How does a protein grip a surface made largely of loops, where small alanines and exposed backbone sit among aromatic rings and charged side chains? That is the problem facing a nanobody designed against a pentapeptide repeat-containing protein from Hyphomicrobiales. Every structure and binding effect described here is computed, not measured.

Target sequence: MSRHPKSEKILSRYAAGERNFRGLELDDGACDFSHADLRGAVFAGSFIVASFVSANLEGADFSDCKVKTCDFSGARLASATFLGSAIDAAVFNGADLTGAIFEKAGAFGYIFGKGESPSH

Starting nanobody: EVQLVESGGGVVQPGRSLRLSCAASGFLSDRYLYHWVRQAPGKGLEWIGWINKDDGTMYNPSLKSLVTISRDDSTNTLYLQMNSLRAEDTAIYYCARGEIDSSDLEFDYWGKGTLVTVSS

Numbering is sequential along each chain rather than by antibody convention. Each variant is built on the template, the best design so far, and its edits carry forward only if it improves on that template.

## Variant 1

Q: Should L33Y + H35L be avoided?

A: Yes, predicted binding drops. Both CDR1 positions still touch target Phe108, and the larger Tyr33 also reaches target Thr69. However, the nanobody shifts, and its Trp50 loses a hydrogen bond to the backbone of target Asp88, which may outweigh the contacts gained.

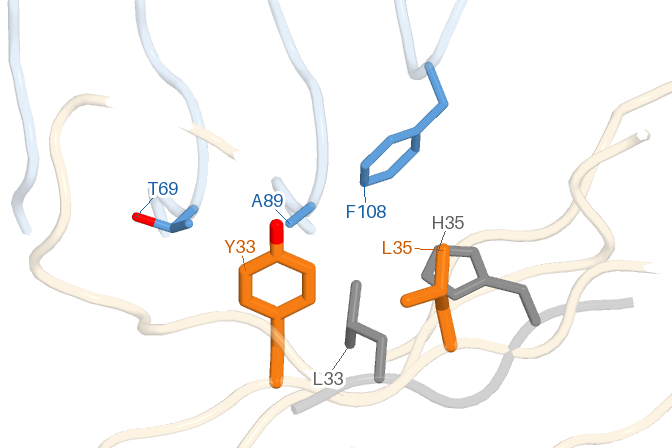
L33Y + H35L beside target Thr69, Ala89 and Phe108, with old side chains gray, new ones orange and target residues blue. Dashes in these pictures mark polar contacts in a single prediction; only those that persist from model to model count as bonds in the text.

## Variant 2

Q: Could you say whether D101W + L105S is a favourable change?

A: It is predicted to be unfavourable. In CDR3, position 101 trades a backbone hydrogen bond to target Lys68 for contact with target Thr69. Leu105 lies against target Phe108, and small, polar serine gives up that hydrophobic contact, a plausible cause of the decline.

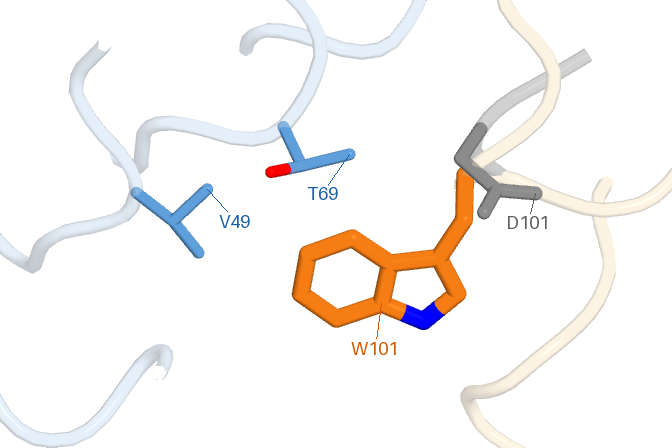
D101W with target Val49 and Thr69.

## Variant 3

Q: Does W50V + S103F favour or disfavour binding?

A: It strongly disfavours modelled binding. Trp50 in CDR2 covers target Ala89, Ala90 and Phe108 while bonding to the Asp88 backbone. Valine, shorter and lacking a side-chain donor, keeps only Phe108. In CDR3, Phe103 also forfeits serine's hydrogen bond to target Lys68.

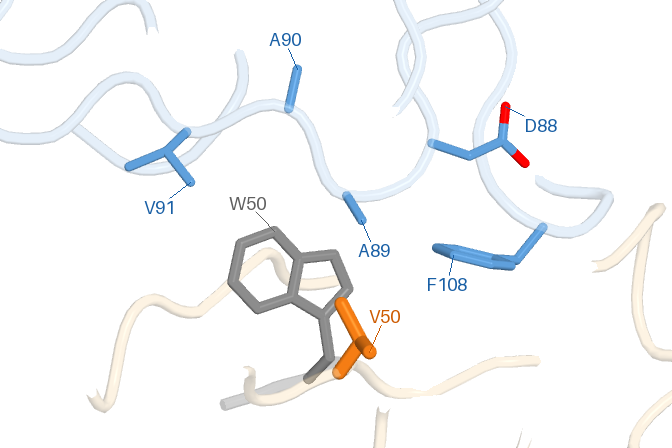
W50V with target Asp88, Ala89, Ala90, Val91 and Phe108.

## Variant 4

Q: Does L33V + D104Q make this nanobody a weaker binder?

A: Yes, much weaker in the prediction. In the template, Leu33 rests on target Ala89 and Phe108, while Asp104 in CDR3 only grazes that ring. The variant cannot be placed reliably, so its contacts offer no explanation.

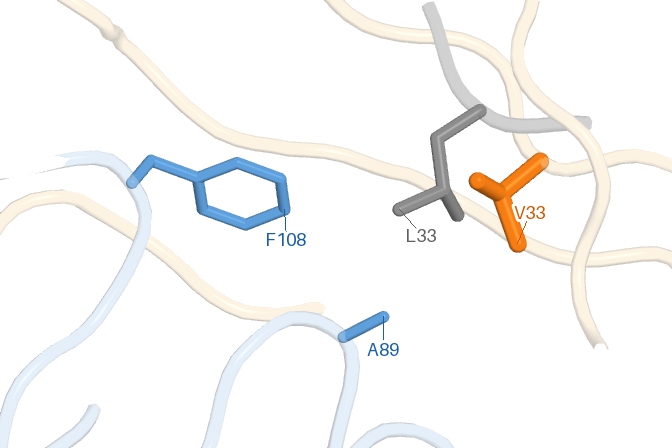
L33V with target Ala89 and Phe108.

## Variant 5

Q: Is D55E an edit to avoid?

A: Yes, computed binding falls. Either acid at this CDR2 position merely brushes target Asn93. The backbone hydrogen bond from binder Asp101 to target Lys68 disappears, though the local contacts do not show why.

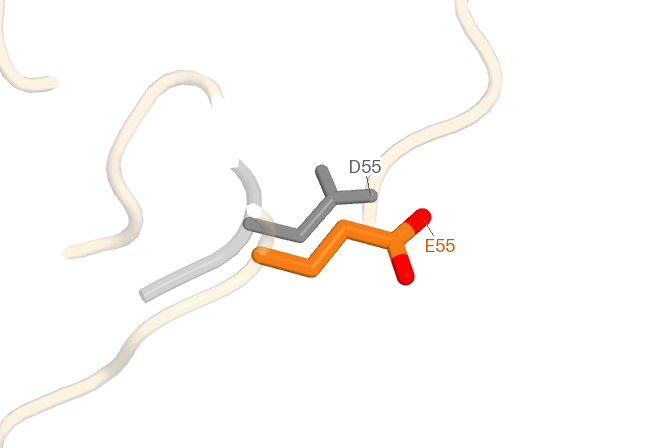
D55E, with no target residue near enough to draw.

## Variant 6

Q: Would D104F be a favourable change?

A: No, it is predicted to be very unfavourable. Like aspartate, the new ring hardly meets target Phe108, and binder Asp101 again loses its bond to target Lys68. The added bulk may disturb CDR3 without supplying useful packing.

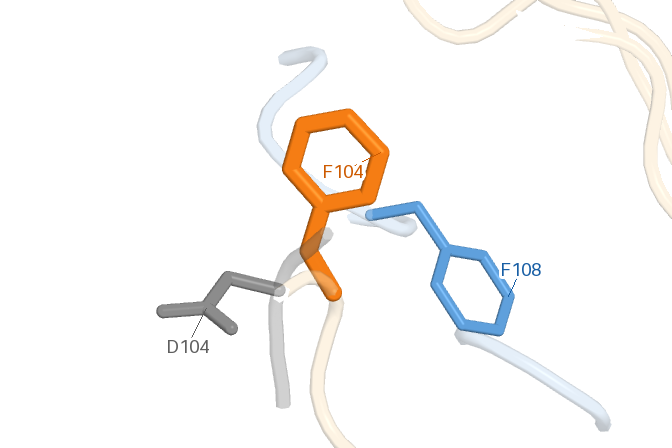
D104F with target Phe108.

## Variant 7

Q: Does I100V + D104G help or hinder binding?

A: It helps predicted binding, and both edits enter the template. Val100 keeps isoleucine's contact with target Thr69 and adds Ala89, while Gly104 skims target Phe108 and Gly109. Smaller residues may let CDR3 settle closer, though neither edit can be credited alone.

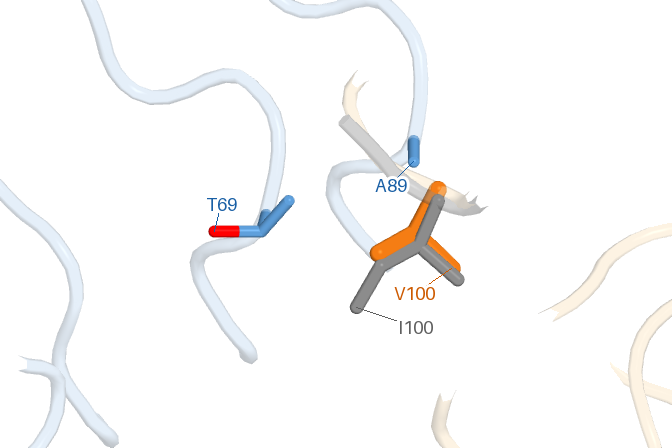
I100V with target Thr69 and Ala89.

## Variant 8

Q: Does W50V + D101E weaken binding?

A: Yes, the predicted loss is large, and no dependable binding geometry emerges. The template's Trp50 bonds to target Asp88, and its Asp101 backbone to target Lys68. Glutamate preserves the charge, so removing the broad tryptophan ring seems the likelier cause.

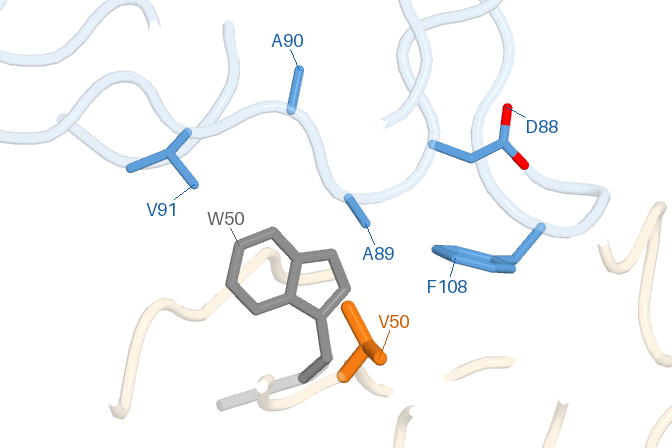
W50V beside target Asp88, Ala89, Ala90, Val91 and Phe108.

## Variant 9

Q: Should T57H + G104I be avoided?

A: Yes, modelled binding drops. His57 in CDR2 stays at the fringe near target Asn93, and Ile104 gains no real hold on target Phe108. Binder Val100 loses target Ala89, and the binder's Ser102 backbone loses a hydrogen bond to target Lys68, suggesting that CDR3 sits less well.

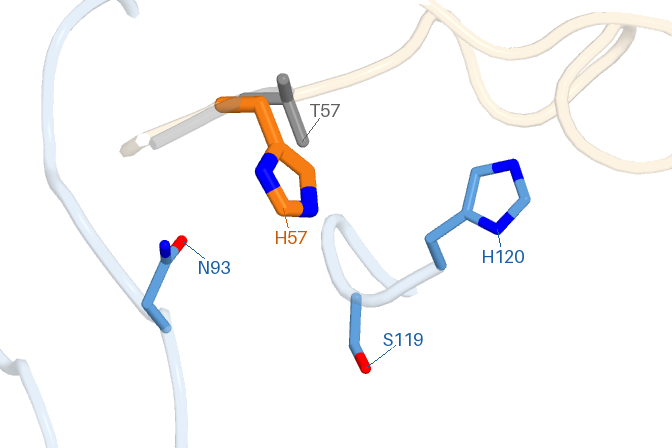
T57H with target Asn93, Ser119 and His120.

## Variant 10

Q: Could you say whether N52V + S102W is favourable?

A: It is strongly unfavourable in the prediction. In the template, Asn52 of CDR2 lightly touches target Val91, and the backbone of CDR3's Ser102 bonds to target Lys68. The new complex is too uncertain to assign blame.

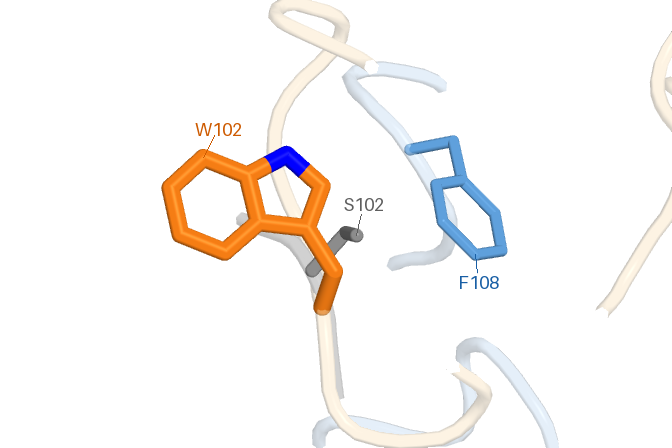
S102W with target Phe108.

## Variant 11

Q: Does D101W alone favour or disfavour binding?

A: It favours computed binding and joins the template. Backbone hydrogen bonds from binder positions 101 and 102 to target Lys68 vanish, but the indole spreads over target Phe47, Val49, Lys68 and Thr69. That packing apparently repays the loss. It also points to L105S as the liability in variant 2, although the template has since changed.

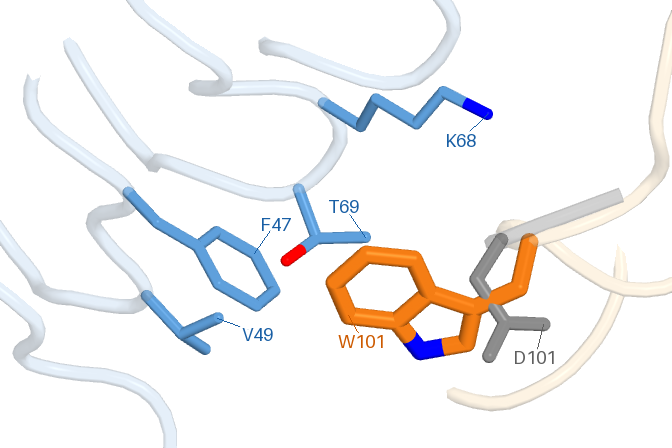
D101W with target Phe47, Val49, Lys68 and Thr69.

## Variant 12

Q: Does W50Q + F107L make a weaker binder?

A: Yes, it is predicted to be far weaker. Binder Trp50 and CDR3's Phe107 both press against target Phe108 in the template. Stripping away these rings probably undermines the hydrophobic core, but there is no trustworthy structure to confirm it.

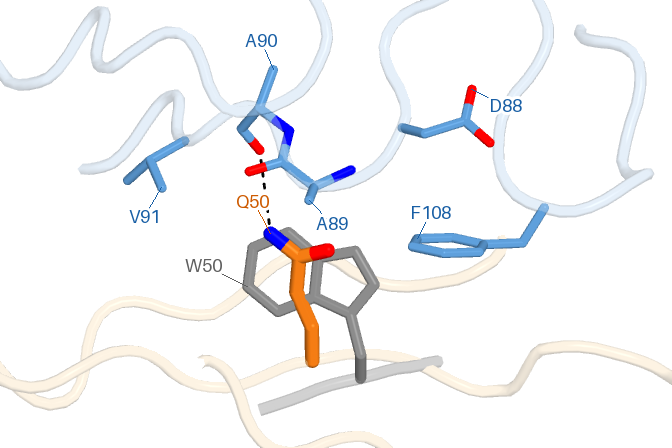
W50Q with target Asp88, Ala89, Ala90, Val91 and Phe108.

## Variant 13

Q: Is T57S + G104P a pair to avoid?

A: Yes, expected binding falls sharply. Ser57 keeps threonine's faint contacts with target Asn93 and Ser119, and Pro104 actually fits more closely against target Phe108 and Gly109. Contacts do not explain this result; proline may restrict a backbone shape that glycine allows.

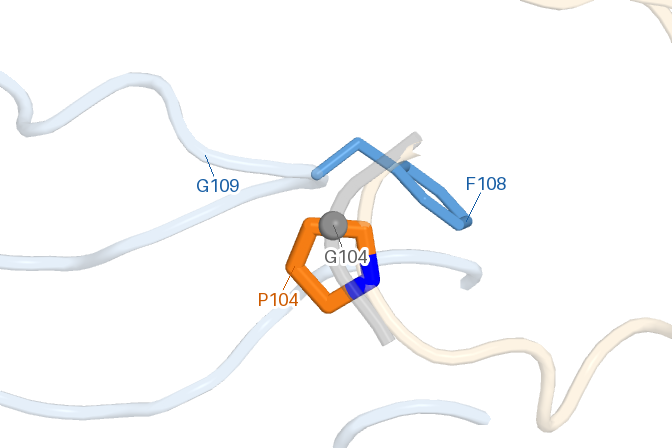
G104P with target Phe108 and Gly109.

## Variant 14

Q: Would Y59H + G104I be a favourable change?

A: No, the prediction is unfavourable. In CDR2, His59 retains the backbone hydrogen bond to target Ser119 and replaces tyrosine's packing with a side-chain hydrogen bond. Ile104 loses glycine's light touch on target Phe108 and Gly109. Either edit could be responsible.

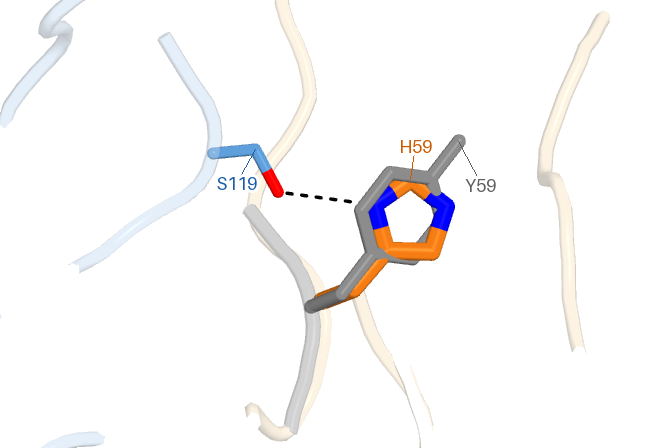
Y59H with target Ser119.

## Variant 15

Q: Does G104D + F107Y help or hinder binding?

A: It greatly hinders modelled binding. Asp104 gains a hydrogen bond to the backbone of target Gly109, but Tyr107 nearly loses phenylalanine's contact with target Phe108, and binder Trp101 leaves target Lys68. Added polarity may suit this hydrophobic patch poorly.

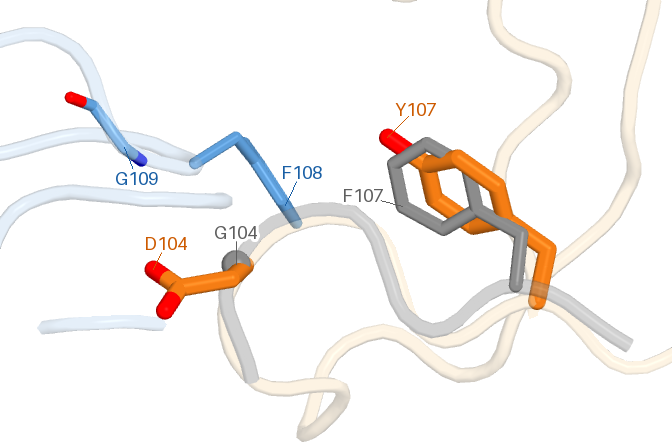
G104D + F107Y with target Phe108 and Gly109.

## Variant 16

Q: Does G56A + Y59L weaken binding?

A: No, predicted binding is stronger, and both CDR2 edits are kept. Ala56 adds a glancing contact with target Val91 alongside Asn93, while Leu59 gives up the backbone bond and close packing with target Ser119. These contacts do not account for the gain.

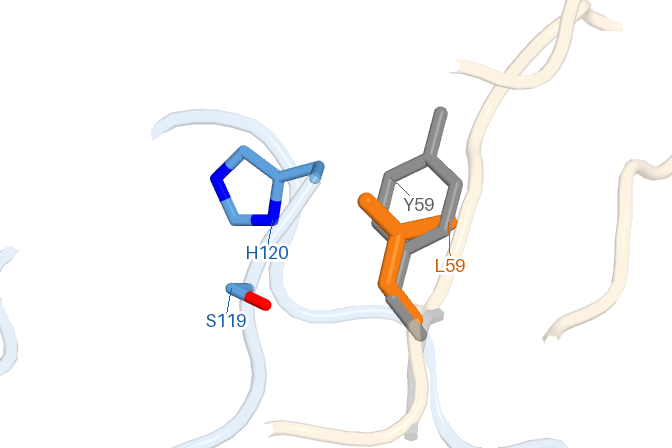
Y59L with target Ser119 and His120.

## What this target wants

The best design is variant 16, which carries G56A + Y59L + I100V + D101W + D104G. It is predicted to bind far better than the starting nanobody, with a confidently modelled interface.

Final sequence: EVQLVESGGGVVQPGRSLRLSCAASGFLSDRYLYHWVRQAPGKGLEWIGWINKDDATMLNPSLKSLVTISRDDSTNTLYLQMNSLRAEDTAIYYCARGEVWSSGLEFDYWGKGTLVTVSS

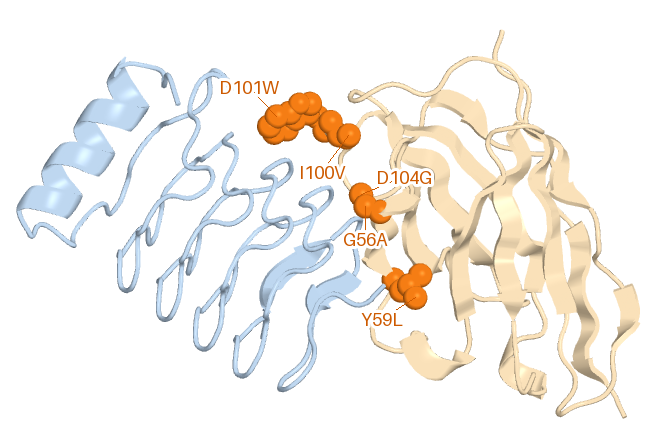
The final complex, with the target pale blue, the binder pale orange and side chains that differ from the start as orange spheres.

The predictions favour a largely hydrophobic enclosure for target Phe108, built from binder Leu33, His35, Trp47, Trp50, Leu105 and Phe107. Tryptophan suits position 50 because it can both cover the target's alanines and bond to its Asp88 backbone. Alongside, binder Met58 meets target Ile87, Phe92 and Pro118, while framework residues Trp47, Asn60, Pro61 and Ser62 surround target Tyr110; no variant tests these supporting positions.

In CDR3, the predictions prefer compact Val100 together with Gly104, plus tryptophan at 101, although that ring retains only target Thr69 in the final model. In CDR2, they prefer Ala56 and Leu59 as a pair.

They argue against shrinking binder Trp50, reshaping Leu33, making Leu105 or Phe107 more polar, lengthening Asp55, or putting a bulky or rigid residue at 104. Most of those warnings come from paired edits, so the blame for any single position remains an inference.